The target is a BRCT domain-containing protein from Synechococcales.

Target sequence: MTINSKISTNSEASDWNPSTVPINTEAFAGLTVVITGKLLCLERADAELLVERAGGSATGSVSGKTDVLVAGDKAGSKLEKAKGLGIEILDEKAFIAKLGIVIP

Starting minibinder: QELERIEDILYIMLNELEDFLFNIIDDFIEKYKDKFSEEYIRRIKWMLKRIVDKIIDFLRYIVYKFFEALQ

Predicted complex (target, then binder):
């Protein structure tokens, strides 16, 4: 019997789906967001998808158009540039809270 | 120590490489946005970026193990 028993073993880990998890779909409406550094809970690709689901635009470079920077560990020069431009800075916890999601 | 400083620089560089590769994916996908639905483009972009995440995570692991071995 080789049905999907290993899927049920990993169900807690697989319940999380950045494509379908309920979020505040207006959290970043019309905002340009840069994500940089290593996030603890989220994969970076998933975080960028969540920004887009929340009405925002995820970009790779800090510029004068950037509204929010989400800084993970070792964010480096992009964090310093955001500080110099007066861009709003969120850590991962604040990012997750703004989206209104619970990470298991 | 000096080794921890070099290690941190490498993690910063890997984060910047990840940024660069994500930008390449964005630029490449932009060329085809008119040919496919917005939902399909978003899904393909997301899938490609997850592959980059796994590669960069593996490189982070290699850096960690290399400096662990020096101690």
């Amino acid at each position: 019997m080789t049905i999907n028993s290993k899927i049920s073993t990993n169900s807690e880990a697989s319940d999380w789906n950045p494509s379908t998890v309920p979020i505040n779909t207006e959290a970043f409406a019309g905002l340009t967001v840069v994500i940089t550094g290593k996030l603890l809970c989220l994969e970076r690709a998933d975080a960028e998808l969540l920004v887009e689901r929340a009405g925002g635009s995820a970009t790779g470079s800090v510029s004068g158009k950037t509204d929010v920077l989400v800084a993970g560990d070792k964010a480096g020069s992009k964090l310093e540039k955001a500080k110099g431009l007066g861009i709003e800075i969120l850590d991962e916890k604040a990012f997750i809270a703004k989206l209104g999601i619970v990470i298991p | 120590q000096e080794l921890e400083r070099i290690e941190d620089i490498l993690y910063i560089m890997l984060n910047e490489l990840e940024d660069f590769l994500f930008n390449i994916i964005d630029d490449f996908i932009e060329k085809y946005k008119d040919k496919f639905s917005e939902e399909y483009i978003r899904r393909i972009k997301w899938m490609l970026k997850r592959i980059v995440d796994k590669i960069i995570d593996f490189l982070r692991y290699i850096v960690y193990k290399f400096f662990e071995a020096l101690q």

All structures and binding outcomes described here were predicted by computation, and none was measured.

## Variant 1: F22W

Given F22W, the binder was predicted to bind far worse. Phe22, on its first helix, lay against the target's Arg44, Ala45 and Glu48, as did the tryptophan. On the second helix, however, Arg42 lost its salt bridge to target Glu52, Lys49 left target Ala45, and Asp53 lost its hydrogen bond to the backbone of target Arg44. The larger ring may have crowded that helix away.

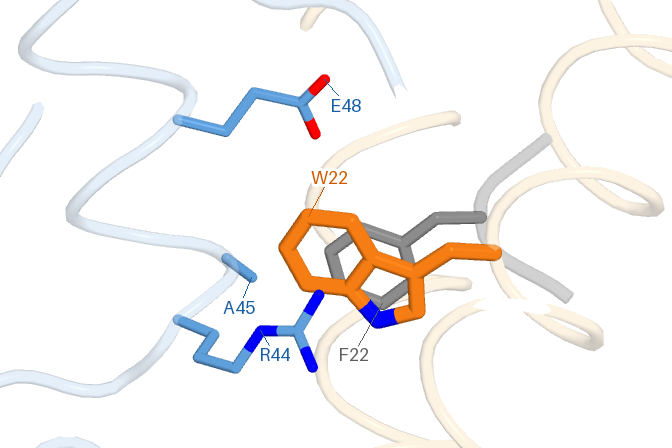
F22W beside target Arg44, Ala45 and Glu48, with the old side chain gray, the new one orange and target residues blue. Here and below, any dashes link polar atoms that lie close in one sampled model; the text goes by what most predictions agree on, which may be fewer bonds.

## Variant 2: K49I

The K49I variant showed greatly reduced predicted binding. The binder's Lys49 had rested on target Ala45 and formed a salt bridge with Glu48. Isoleucine touched Arg44 and Ala45 but could not pair with the acid. Binder Trp46 gained contact with target Glu52, while Phe22 lost target Ala45 and Glu48, and Glu18 lost target Arg44. Both the missing charge and the disturbed packing probably mattered.

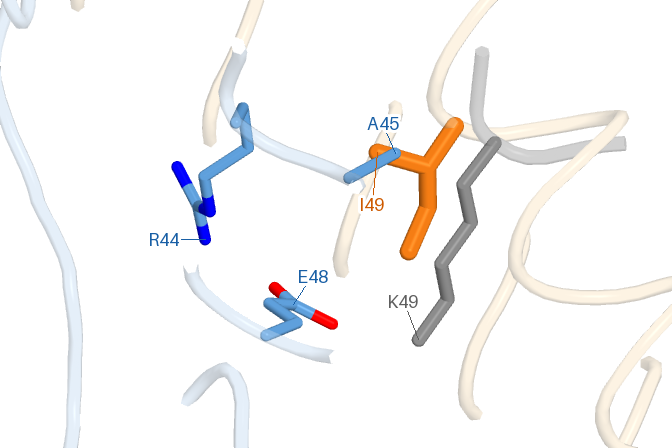
K49I with target Arg44, Ala45 and Glu48.

## Variant 3: Y40F

For Y40F, no effect on affinity was expected. Neither ring at this second-helix position made lasting contact with the target, so removing the hydroxyl cost no interface interaction. The starting design remained the baseline.

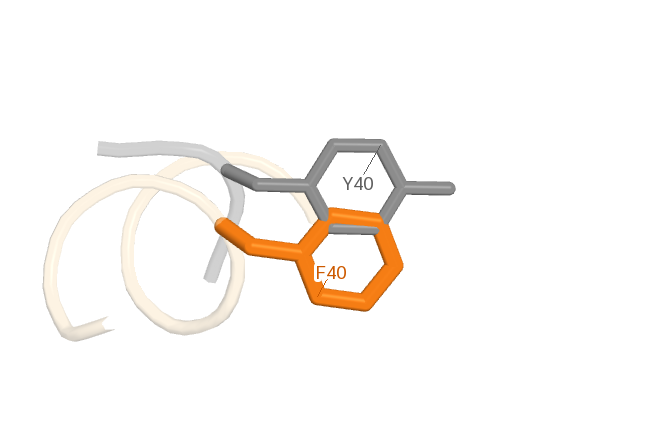
Y40F, with no target residue near enough to draw.

## Variant 4: Y11N, E18Y, F22H, K49H

As a result of Y11N, E18Y, F22H and K49H, much predicted affinity was lost. In the baseline, binder Tyr11 touched target Lys74, Glu18 touched target Arg44, and Phe22 and Lys49 both met target Ala45 and Glu48. The variant could not be placed reliably on the target. Mostly neutral histidine may have replaced the lysine's charge poorly, but no single mutation could be blamed.

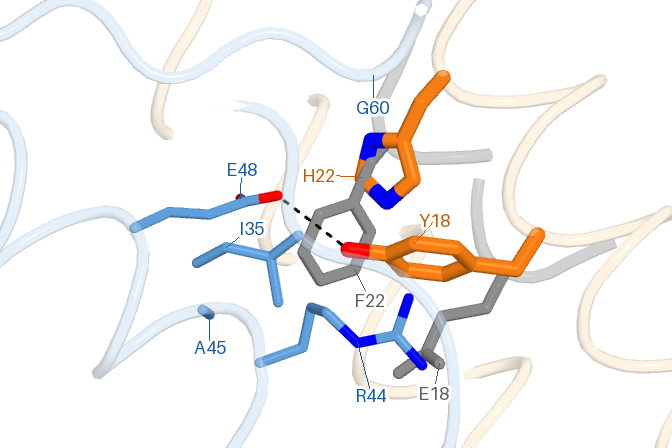
F22H and E18Y with target Ile35, Arg44, Ala45, Glu48 and Gly60.

## Variant 5: D8E, N15D, K45E, R50L

With D8E, N15D, K45E and R50L, the binder was expected to bind far worse. Its Asp8, Lys45 and Arg50 had formed salt bridges with target Lys74, Glu52 and Asp46, respectively, and its Asn15 had hydrogen-bonded to the backbone of target Asp73 and Lys74. No dependable binding arrangement emerged. Plausibly, the binder suffered from losing the amide's hydrogen-bond donor and the positive charges facing those target acids.

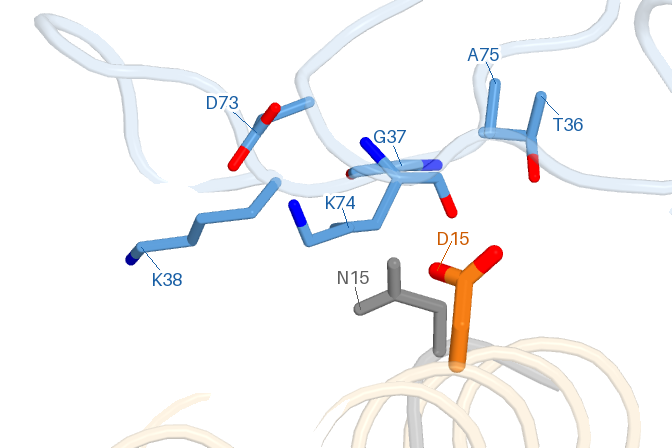
N15D, laid onto the earlier design's pose, with target Thr36, Gly37, Lys38, Asp73, Lys74 and Ala75.

## Variant 6: Y11E, D19S, K49R, K54H

The variant carrying Y11E, D19S, K49R and K54H showed sharply reduced predicted binding, and its position on the target was uncertain. Binder Asp19 had hydrogen-bonded to target Thr36 and bridged Arg44 and Lys78, pairings that a short, neutral serine could hardly keep. That made D19S a suspect, though an unproven one: the binder's contacts from Tyr11 to target Lys74 and Lys49 to target Glu48 were also at stake. Its Lys54 had only grazed target Glu43.

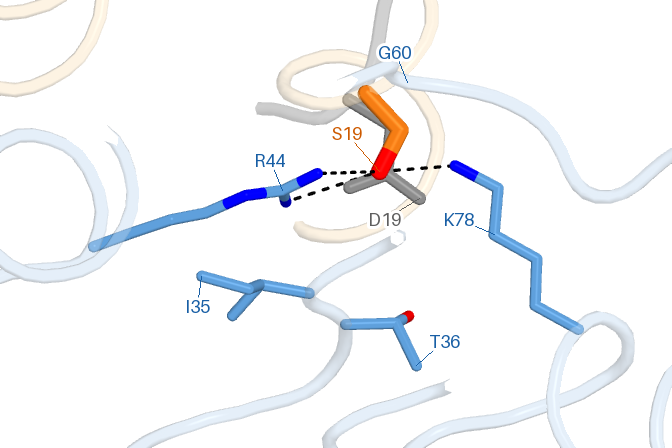
D19S with target Ile35, Thr36, Arg44, Gly60 and Lys78.

## Variant 7: F22L

The predicted effect of F22L on affinity was detrimental. Leucine kept contact with target Arg44 but no longer reached Ala45 or Glu48. Together with the tryptophan result, this suggested that the site preferred a flat ring of about phenylalanine's size over greasy bulk in general.

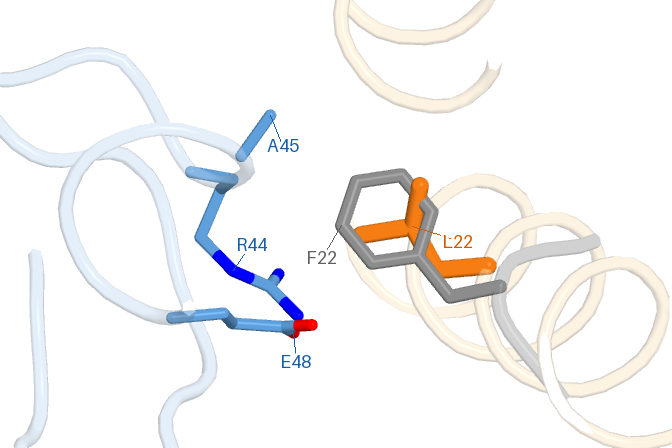
F22L with target Arg44, Ala45 and Glu48.

## Variant 8: D8E

As a result of D8E, predicted affinity was essentially neither gained nor lost. The longer acid still lay against target Lys74 but gave up the salt bridge, which therefore seemed dispensable. D8E alone was unlikely to explain variant 5.

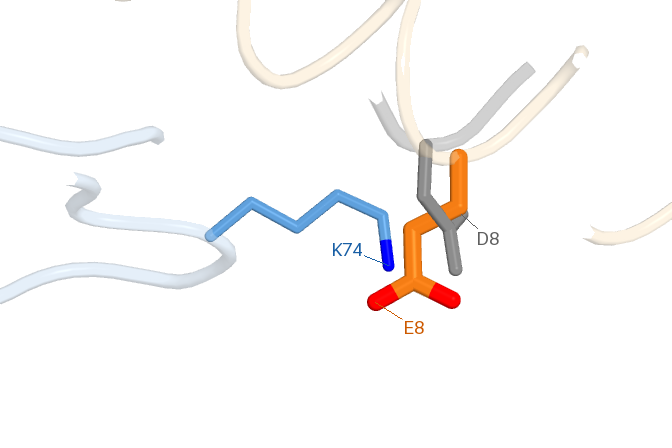
D8E beside target Lys74.

## Variant 9: E18Q

Given E18Q, the binder was predicted to bind better. Glutamine lay against target Arg44 just as glutamate had, and the glutamate had formed no salt bridge there. Elsewhere, binder Arg42 lost its pairing with target Glu52. These contacts did not explain the gain. E18Q was carried forward as the new baseline.

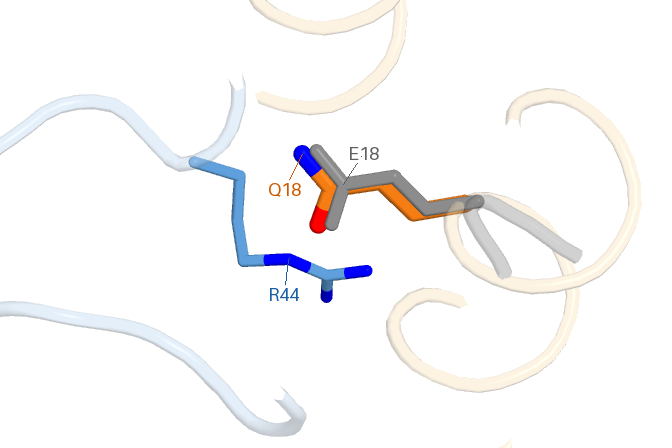
E18Q beside target Arg44.

## Variant 10: E16H

The E16H variant showed about the same predicted binding as the baseline. Binder Glu16 only brushed target Gly76 and Ser77 in that design, and histidine settled against Gly76. This small added contact brought no evident benefit, and the mutation was not kept.

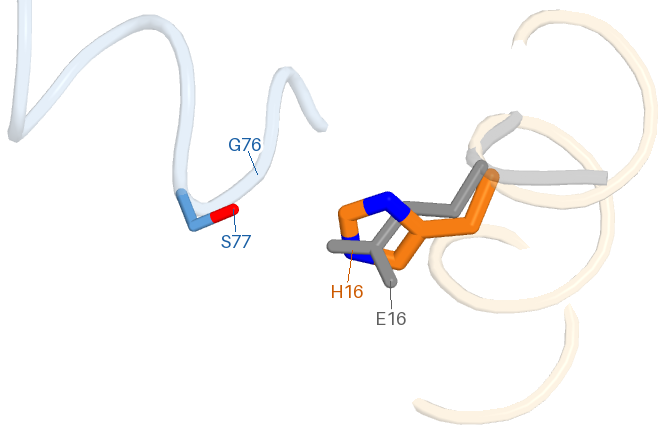
E16H with target Gly76 and Ser77.

## Variant 11: E16L, F22M, W46Y, K49E

The expected effect of E16L, F22M, W46Y and K49E on affinity was strongly detrimental, and no trustworthy complex was obtained. Binder Glu16 had contributed little contact, but Trp46 had covered target Pro18, Ala45 and Leu49 and hydrogen-bonded to Asp46. K49E put an acid where lysine had paired with target Glu48, and F22M removed the neighboring ring. Either could have hurt, but their effects were not separated.

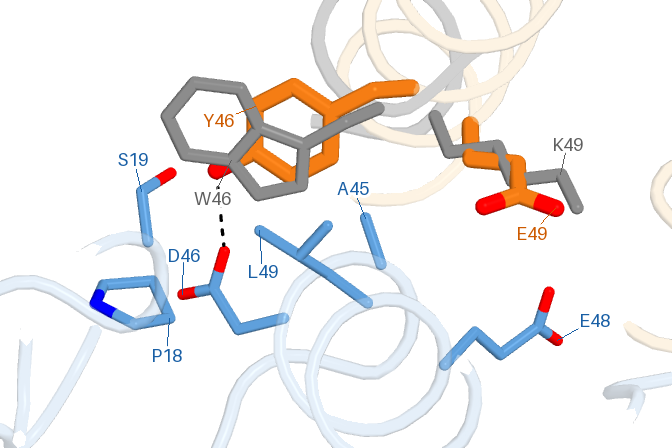
W46Y and K49E with target Pro18, Ser19, Ala45, Asp46, Glu48 and Leu49.

## Variant 12: Q1S, F22Y, N23E, W46Y

As a result of Q1S, F22Y, N23E and W46Y, predicted affinity was gained. The binder's Tyr22 stayed against target Arg44 and Glu48 and added a hydrogen bond to the Ala45 backbone. Its Glu23 kept the asparagine's contact with target Gly60 and formed a salt bridge with Lys78, which binder Asp19 relinquished. Its Tyr46 lost target Pro18 but lay against Ala45, Asp46 and Leu49, still hydrogen-bonding to Asp46. Position 1 stayed clear of the target.

Elsewhere in the binder, Glu16 settled onto target Gly76, Gln18 left target Arg44, and Asp26 no longer sat near the like-charged target Glu48. The new polar pairings may have helped, but credit belonged to the set. All four mutations joined E18Q in the baseline.

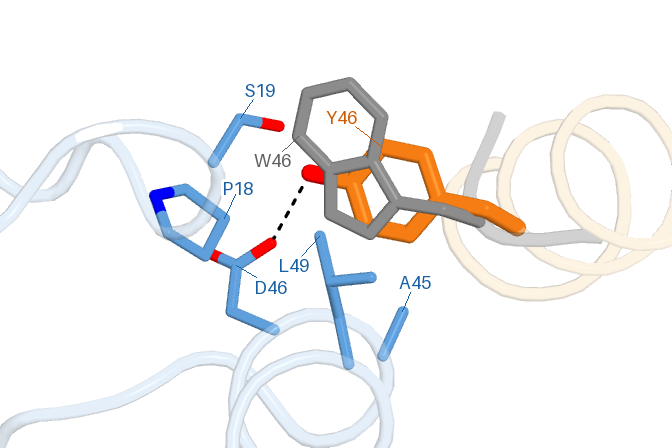
W46Y with target Pro18, Ser19, Ala45, Asp46 and Leu49.

## Variant 13: D57N

With D57N, the binder was expected to bind much as before. Its Asp57 had paired with target Lys38 while sitting near the like-charged Glu43. Asparagine gave up the salt bridge but hydrogen-bonded to Glu43, and binder Gln18 regained target Arg44. Gains and losses apparently balanced, and Asp57 stayed.

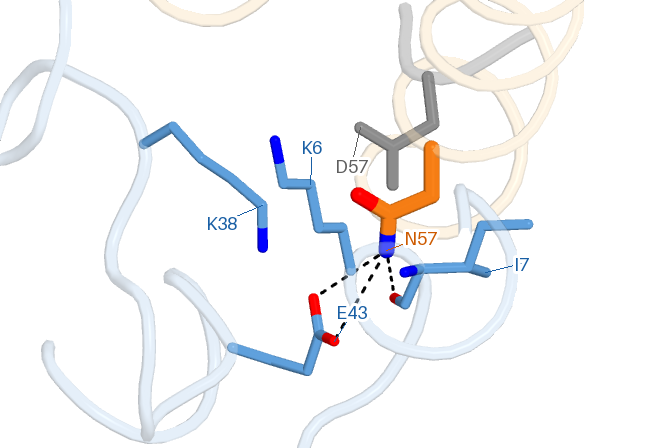
D57N with target Lys6, Ile7, Lys38 and Glu43.

## Variant 14: Y11L

The Y11L variant showed essentially unchanged predicted binding. Leucine lay against target Lys74 as tyrosine had, suggesting that nonpolar contact with the lysine's long side chain sufficed. The baseline kept Tyr11.

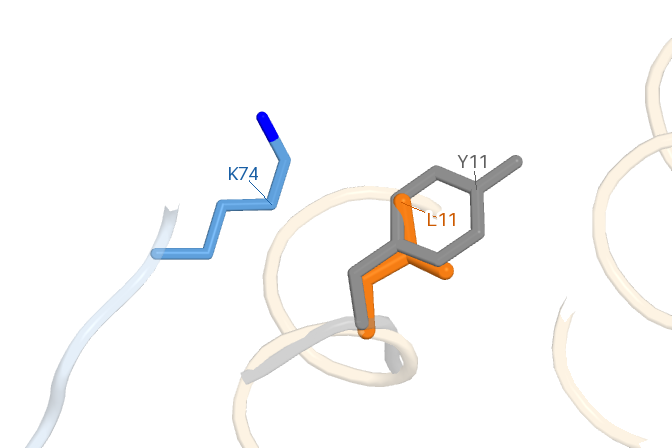
Y11L beside target Lys74.

## Variant 15: I51T

For I51T, no effect on affinity was expected. Neither isoleucine nor the more polar threonine engaged the target from this second-helix position, and the mutation was not adopted.

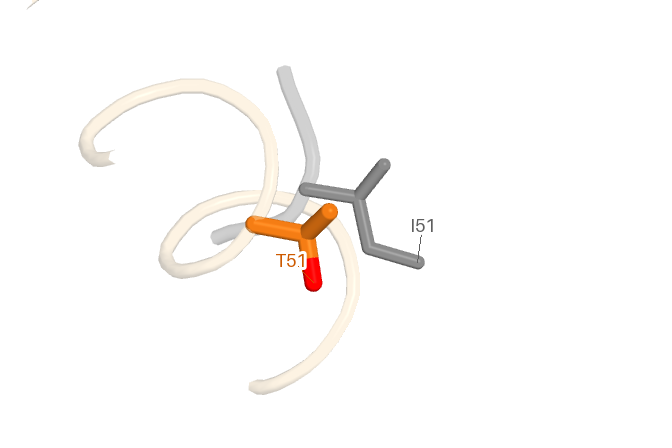
I51T, with no target residue within drawing range.

## Variant 16: E23K, R50M, D57G, R60Q

As a result of E23K, R50M, D57G and R60Q, predicted affinity was lost. The binder's Lys23 and Gly57 made no lasting target contact, forfeiting salt bridges to target Lys78 and Lys38. Its Met50 touched target Glu43 and Ala45 but lacked the arginine's pairing with Asp46.

In return, binder Gln60 replaced a like-charge approach to target Lys38 with a hydrogen bond, while binder Asp53 gained contact with target Glu43 and Lys54 formed a salt bridge to it. The lost pairings, perhaps with glycine loosening the helix, seemed to outweigh these gains. The set was not kept.

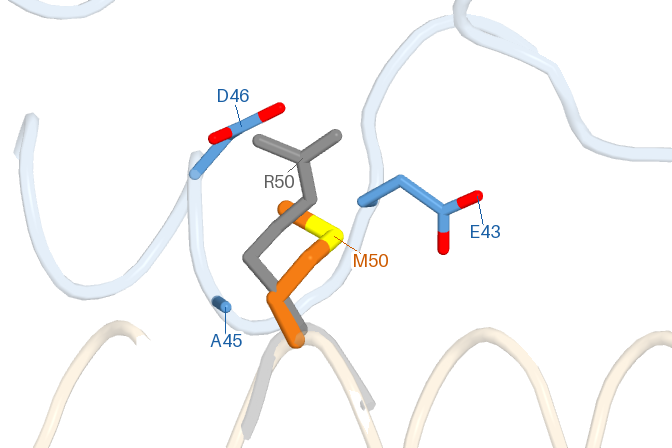
R50M with target Glu43, Ala45 and Asp46.

## The overall best design

Variant 12, carrying Q1S, E18Q, F22Y, N23E and W46Y, was the best overall. It was predicted to bind far better than the starting design, with a confidently modelled interface.

Final sequence: SELERIEDILYIMLNELQDFLYEIIDDFIEKYKDKFSEEYIRRIKYMLKRIVDKIIDFLRYIVYKFFEALQ

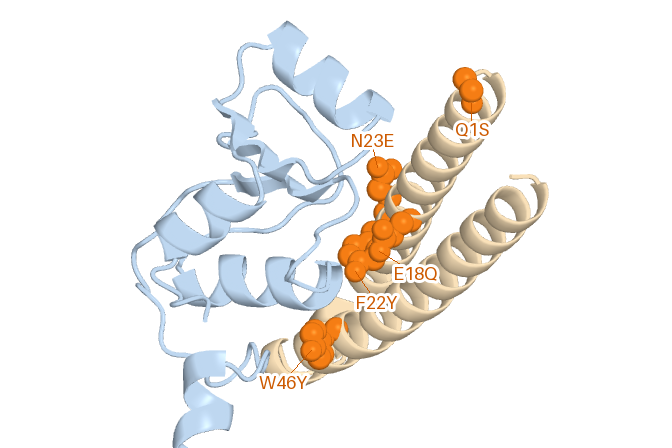
The final complex, with the target pale blue, the binder pale orange and side chains that differ from the start as orange spheres.

## What the predictions favored

Against the target helix spanning Arg44 to Leu49, the predictions favored aromatic rings at binder positions 22 and 46, both tyrosine in the best design, and lysine at 49 facing target Glu48. Tryptophan or leucine at 22 and isoleucine at 49 were the clearest choices to avoid. Glutamine was preferred to glutamate at 18, for reasons that stayed unclear.

Around this core, the best design matched charges: binder Asp19 to target Arg44, Glu23 to target Lys78, and Arg50 to target Asp46. Binder Asn15 and Asp53 hydrogen-bonded to the target's backbone. None of these positions was varied alone, but every combination that removed Asn15, Asp19, Glu23 or Arg50 was predicted to bind worse, which argued for keeping them.

Binder positions 8, 11, 16 and 57 tolerated the single mutations tried, as did 40 and 51 away from the interface, though none brought a predicted gain.